Side chains at the interface of a minibinder and DsrB

The binder covered an exposed strand edge of DsrB, a protein from Sodalis glossinidius, along with a patch of aromatic side chains bordered by acidic ones.

Target sequence: MKLHNRVTVKTDGGPRREGTILAVEEFSEGVMYLVSLDDYPTGIWFFNELSSPDGIFVEPVVGETQAK

Starting minibinder, 94 residues: SKHVGFEEGELTKEEAEEMKSVLRYVVETGIRASYVLEVPEKNRYYLFTFRKYDDGTIEVVVERYDNGVKTQEQIFYINAKSPNYLEQFEYILQ

Co-folded model of the target and the binder:
């Protein structure tokens, strides 16, 4: 996933939400994404840890949206 | 690469360790907690609020107040089930 990609994000136990990547930063266990949401356009930072399924907050939008 | 964007000298090592202790408390108990980082010589403070959700998601909200007015807000999501969650939080402080 890279800058300007449309993604879905996991937040607070609700449905996944769609957003746009504003920034990408690598860390030792994965990638941090700054994701713009409709209600928070300046973006929220998500730490995507690739070694754990529960640590995957940000996923690409592939074909149809799965945000419900 | 600075996410909170502290100015020089605003965060001490002791304060960083205190914040991590608060975060660990939230992870272990699930009880929401806050930490206030004061910079009185600048009439500034940072408010860190940590919340754990049922799925192990940790929300970190960082707000900066200058002269009593909120001038900055950032939100970070990390995974409490990660053995590296304190290290991820340290990235936020850098």
């Amino acid at each position: 996933m890279k800058l300007h990609n449309r993604v879905t994000v996991k937040t607070d136990g609700g449905p996944r939400r769609e957003g746009t990547i504003l920034a990408v930063e690598e860390f030792s266990e994965g990638v941090m994404y700054l994701v713009s949401l409709d209600d928070y356009p300046t973006g929220i930072w998500f730490f995507n840890e690739l070694s754990s399924p529960d640590g995957i907050f940000v996923e690409p939008v592939v074909g149809e949206t799965q945000a419900k | 690469s600075k996410h909170v964007g502290f100015e020089e000298g605003e965060l001490t090592k002791e304060e960083a360790e205190e914040m991590k202790s608060v975060l660990r408390y939230v992870v272990e108990t699930g009880i929401r907690a806050s930490y206030v980082l004061e910079v009185p010589e600048k009439n500034r403070y940072y408010l860190f609020t940590f919340r754990k959700y049922d799925d192990g998601t940790i929300e970190v909200v960082v707000e900066r107040y200058d002269n009593g007015v909120k001038t900055q807000e950032q939100i970070f999501y990390i995974n409490a089930k990660s053995p590296n969650y304190l290290e991820q939080f340290e990235y936020i402080l850098q």

All structures and effects on binding described here were predicted by computation, not measured. Target residues are always marked as the target's; the rest are the binder's.

In the starting design, Ile75 and Tyr77 of strand 4 paired through backbone hydrogen bonds with the target's strand bearing Trp45 and Phe47. Helix 2 lay over the target's Phe27 and Phe47. Each trial was compared with the template, the best design so far.

Trial 1 put histidine in place of Ser1 and tyrosine in place of Ser82, and was predicted to be deleterious. Ser1 had grazed the target's Glu25, and Ser82 had hydrogen-bonded to its Glu49. The variant could not be placed reliably, so its contacts offered no explanation.

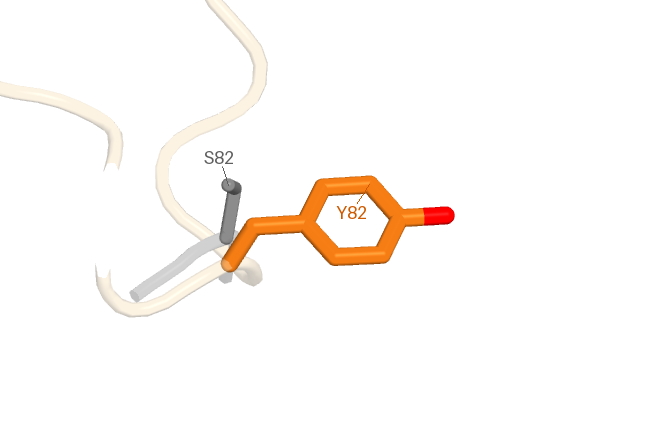
Tyrosine (orange) in place of Ser82 (gray), with the old binder overlaid on the new pose and no target residue (otherwise blue) near enough to draw. In every panel, a dashed line is a polar contact in that particular model; the text goes by what most predictions agree on, which may be fewer bonds.

In trial 2, phenylalanine in place of Ile75 was predicted to be neutral. The ring kept isoleucine's contacts with the target's Tyr40 and Ile44, and the backbone pairing held, suggesting room for either hydrophobic shape. Isoleucine stayed.

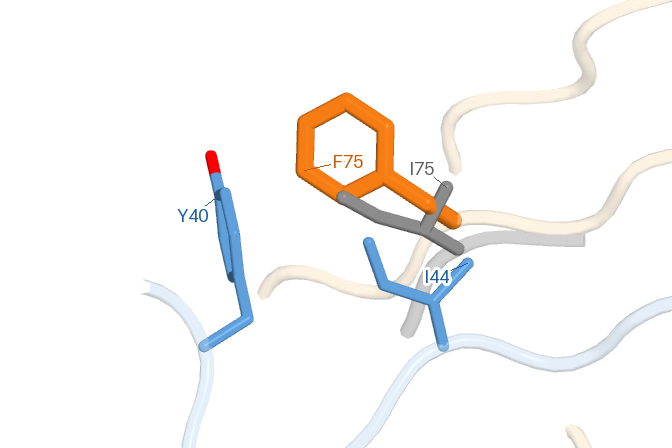
Phenylalanine in place of Ile75, beside the target's Tyr40 and Ile44.

Lysine in place of Glu87, in trial 3, was expected to help slightly. This helix 2 position had lacked a lasting contact, but lysine formed a salt bridge with the target's Glu29. A positive charge probably suited the acidic border, and the mutation entered the template.

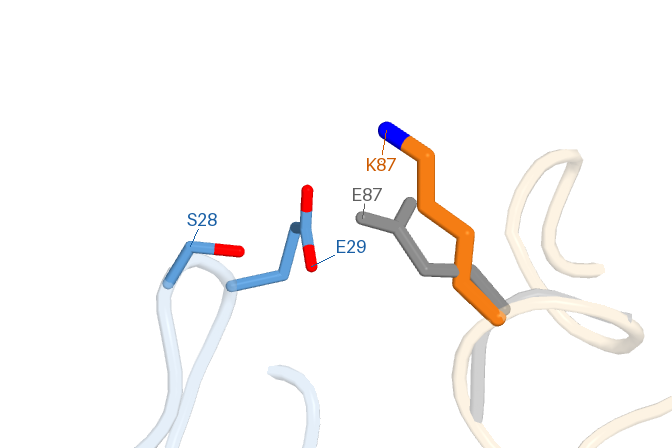
Lysine in place of Glu87, near the target's Ser28 and Glu29.

Trial 4, with serine in place of His3 and glutamine in place of Asp55, scored below the template. His3 had hydrogen-bonded to the target's Glu25 and rested on its Met32 and Trp45; serine held none of these. That loss may have outweighed the new hydrogen bonds from Gln55 to the target's backbone at Thr11 and Gly13.

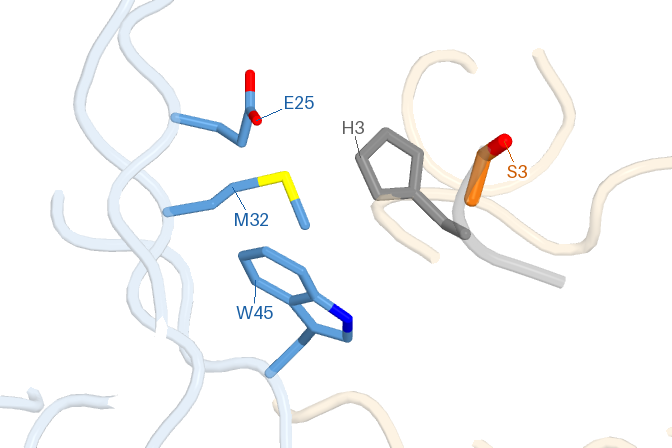
Serine in place of His3, with the target's Glu25, Met32 and Trp45.

Phenylalanine in place of Tyr53 and serine in place of Asn79 were together predicted to be harmless in trial 5. Either ring lay against the target's Asp12, while the shorter Ser79 kept the target's Phe57 but lost its Gly55. The template was unchanged.

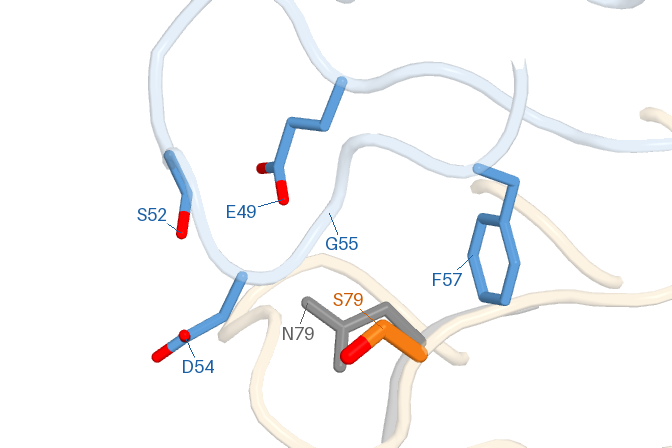
Serine in place of Asn79, near the target's Asp54, Gly55 and Phe57.

Trial 6 put histidine in place of Gln88 and arginine in place of Tyr91, and the predicted effect was strongly positive. Both helix positions stayed on the target's Phe47. Position 88 exchanged the target's Phe27 for its Glu29 and Glu49, while position 91 left the target's Glu25 and Met32 for its Phe27 and a salt bridge with its Glu29. The pair plausibly matched an aromatic patch edged with acids, and both were kept.

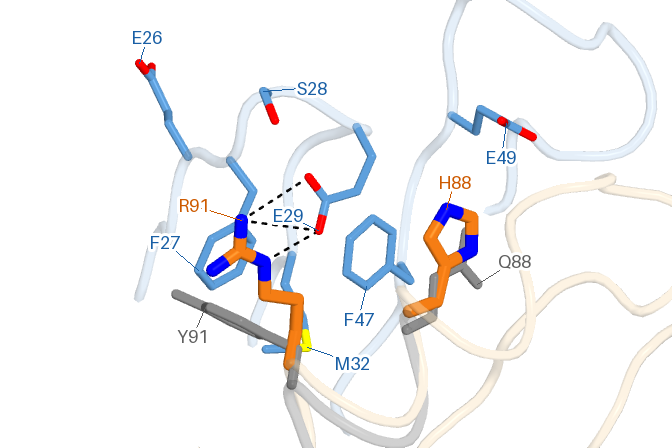
Arginine in place of Tyr91 and histidine in place of Gln88, with the target's Phe27, Glu29, Phe47 and Glu49.

In trial 7, serine in place of Lys2 scored slightly above the template and was carried forward. It gave up a salt bridge with the target's Glu25 and made no stable contact in return, so the contacts did not explain the gain.

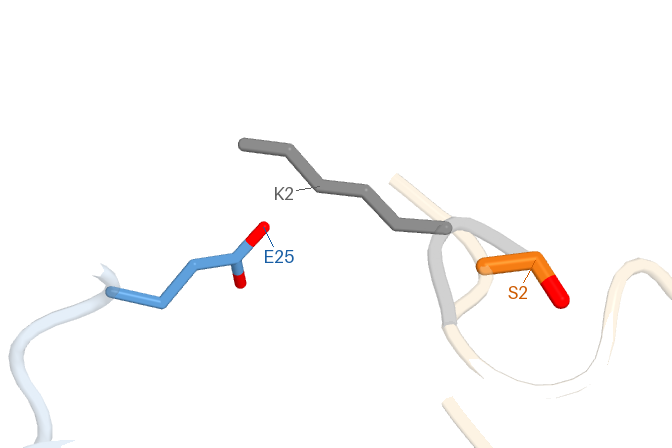
Serine in place of Lys2, with the target's Glu25.

Isoleucine in place of His88 with leucine in place of Arg91, in trial 8, was predicted to be neutral and was not kept. The pair still covered the target's Phe27, Phe47 and Glu49, and Lys87 took over the salt bridge to its Glu29. Charge at position 91 therefore seemed dispensable here.

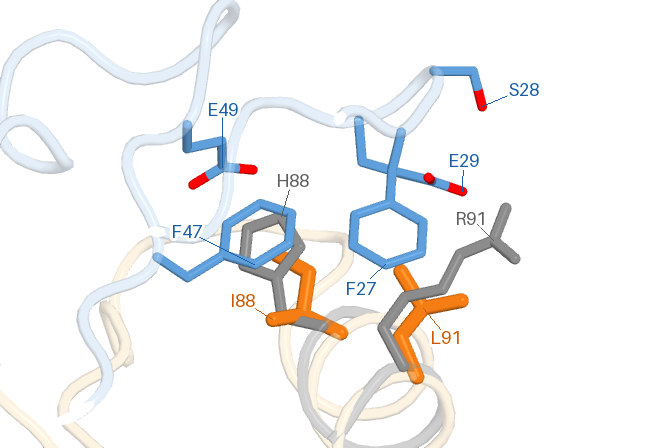
Leucine in place of Arg91 and isoleucine in place of His88, with the target's Phe27, Glu29, Phe47 and Glu49.

Trial 9, lysine in place of Ser1, was expected to hurt. Neither residue settled against the target, leaving the cause unclear, but added positive charge was evidently not favored everywhere.

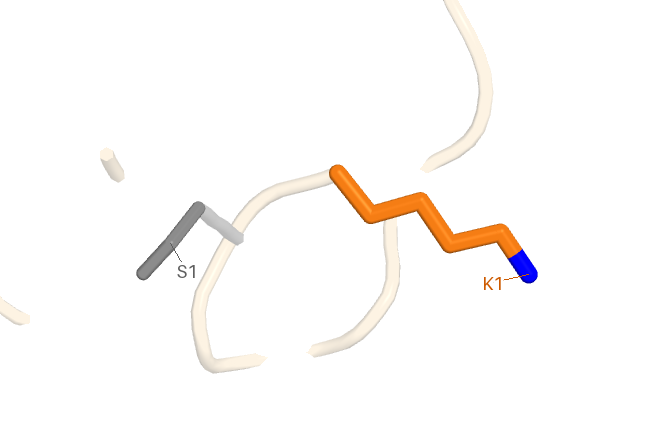
Lysine in place of Ser1, with the old binder overlaid on the new pose and no target residue near enough to draw.

Trial 10 combined tyrosine in place of Arg91 with phenylalanine in place of Ile92, and was predicted to be slightly beneficial. Tyrosine, the starting residue, covered the target's Phe27 and Phe47 and replaced the salt bridge to its Glu29 with a hydrogen bond. Ile92 had only brushed the target's Met32, whereas Phe92 reached its Trp45. Fuller aromatic packing may have helped, and both joined the template.

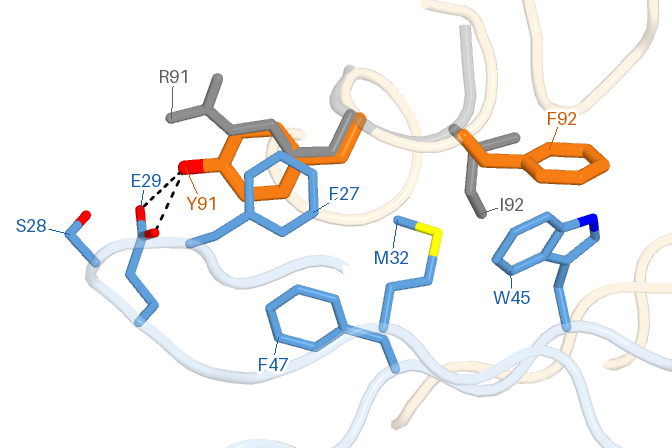
Tyrosine in place of Arg91 and phenylalanine in place of Ile92, with the target's Phe27, Glu29, Trp45 and Phe47.

With tyrosine in place of Thr57 and leucine in place of Tyr77, trial 11 scored far below the template. Tyr57, on strand 3, added contacts with the target's Lys10 and Thr11. Leu77, however, lost the target's Thr11 and Ile44 and the backbone bond to its Phe47. Weakened strand pairing was a likely cause, though neither mutation was tested alone.

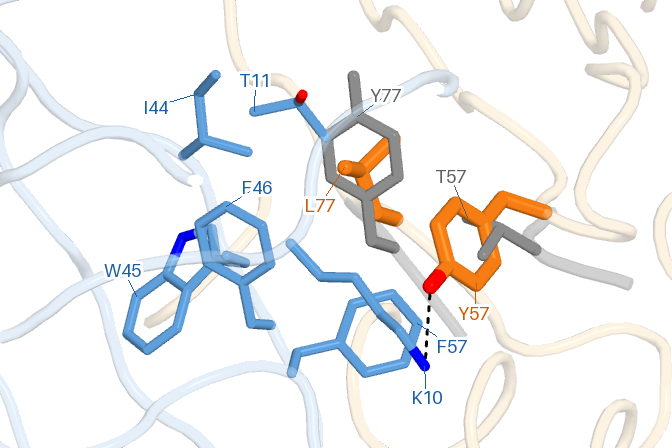
Leucine in place of Tyr77 and tyrosine in place of Thr57, with the target's Lys10, Thr11, Ile44, Phe46 and Phe57.

For isoleucine in place of Thr57 and valine in place of His88, in trial 12, the predicted effect was negative. Ile57 extended from the target's Phe57 to its Lys10 and Thr11, while Val88 lost the target's Glu49. Tyr77 also lost its backbone bond to the target's Phe47. Extra bulk at position 57 may have disturbed the pairing, or valine may have been too short.

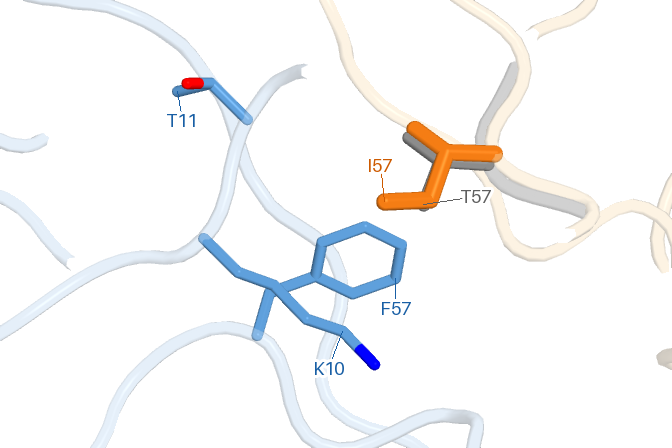
Isoleucine in place of Thr57, with the target's Lys10, Thr11 and Phe57.

Trial 13 put serine in place of Gln74 and leucine in place of Phe76, and was predicted to be slightly helpful. Position 74 remained marginal, and Leu76 kept the target's Trp45 while giving up its Met32 and Phe47. These sparser contacts did not account for the improvement. Both strand 4 mutations were retained.

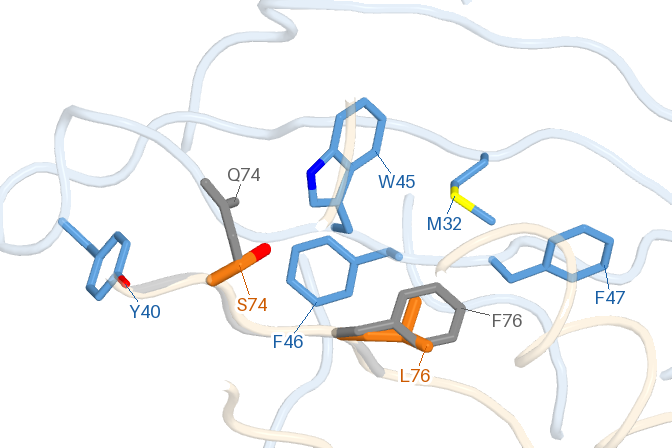
Leucine in place of Phe76 and serine in place of Gln74, with the target's Met32, Tyr40, Trp45 and Phe47.

Tryptophan in place of His3 and leucine in place of Asn79, in trial 14, were together predicted to be very harmful. Trp3 gained the target's Phe27 and Met32 but lost the hydrogen bond to its Glu25. Leu79 kept asparagine's neighbors, setting a nonpolar group against the target's Asp54. Either loss of polar character could have been responsible.

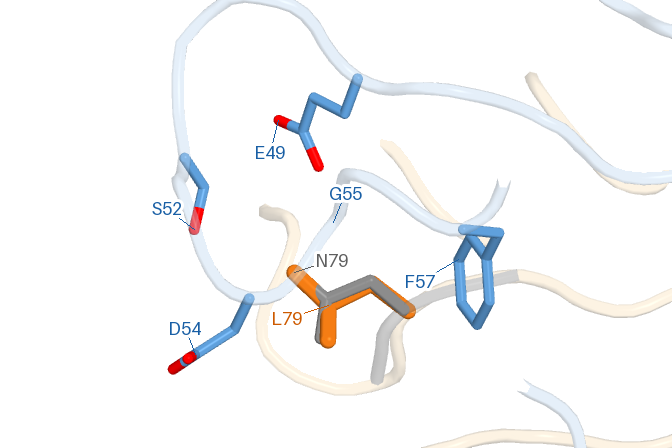
Leucine in place of Asn79, near the target's Glu49, Asp54, Gly55 and Phe57.

Trial 15, with serine in place of Tyr77 and valine in place of His88, was expected to hurt greatly. Serine lost the ring's contacts with the target's Thr11, Ile44 and Phe57, and the backbone bond to its Phe47. Val88 again missed the target's Glu49. The drop exceeded that of trial 12, which shared Val88, pointing toward a need for the ring.

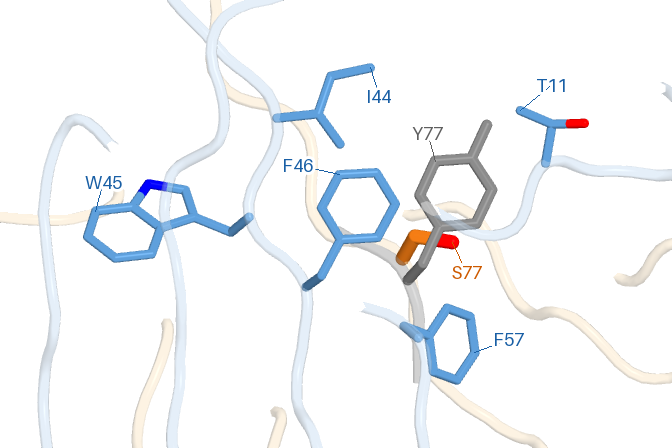
Serine in place of Tyr77, with the target's Thr11, Ile44, Phe46 and Phe57.

In trial 16, leucine in place of Gln72 with glutamine in place of Ser74 scored about level with the template and was not adopted. Position 72 had no persistent target contact either way, and Gln74 only skimmed the target's Tyr40 and Trp45, suggesting a tolerant stretch of strand.

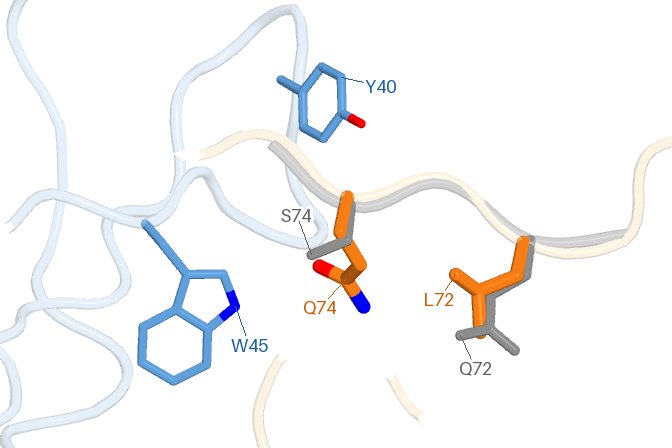
Glutamine in place of Ser74 and leucine in place of Gln72, with the target's Tyr40 and Trp45.

The best design was the template from trial 13, which scored far above the start and had a confidently predicted interface. It differed from the start by carrying Ser2, Ser74, Leu76, Lys87, His88 and Phe92.

Final sequence: SSHVGFEEGELTKEEAEEMKSVLRYVVETGIRASYVLEVPEKNRYYLFTFRKYDDGTIEVVVERYDNGVKTQESILYINAKSPNYLKHFEYFLQ

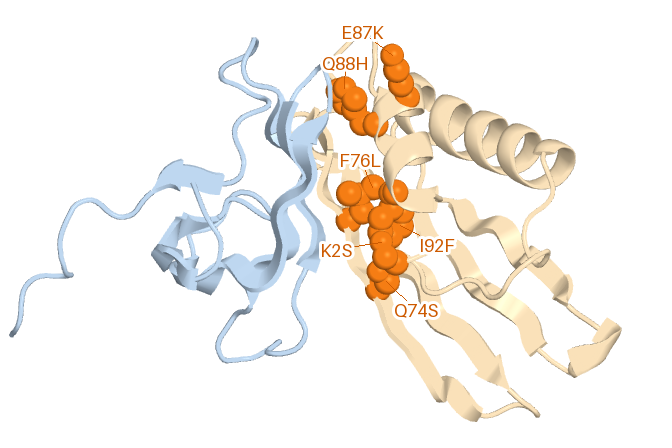
The final complex, with the target pale blue, the binder pale orange and side chains that differ from the start as orange spheres.

Overall, the predictions favored a binder whose strand 4 paired with the target's Trp45 and Phe47, with a hydrophobic residue at 75, tyrosine at 77 and a small polar residue at 79. On helix 2 they favored a positive charge at 87 facing the target's Glu29, a side chain at 88 able to reach its Phe47 and Glu49, and large residues at 91 and 92 over its aromatic patch. His3 and Ser82 supplied hydrogen bonds to the acidic border.

The predictions disfavored lysine at position 1. They also argued, though only from paired mutations, against shrinking Tyr77, enlarging Thr57, replacing His3, or placing leucine at 79, tyrosine at 82 or valine at 88.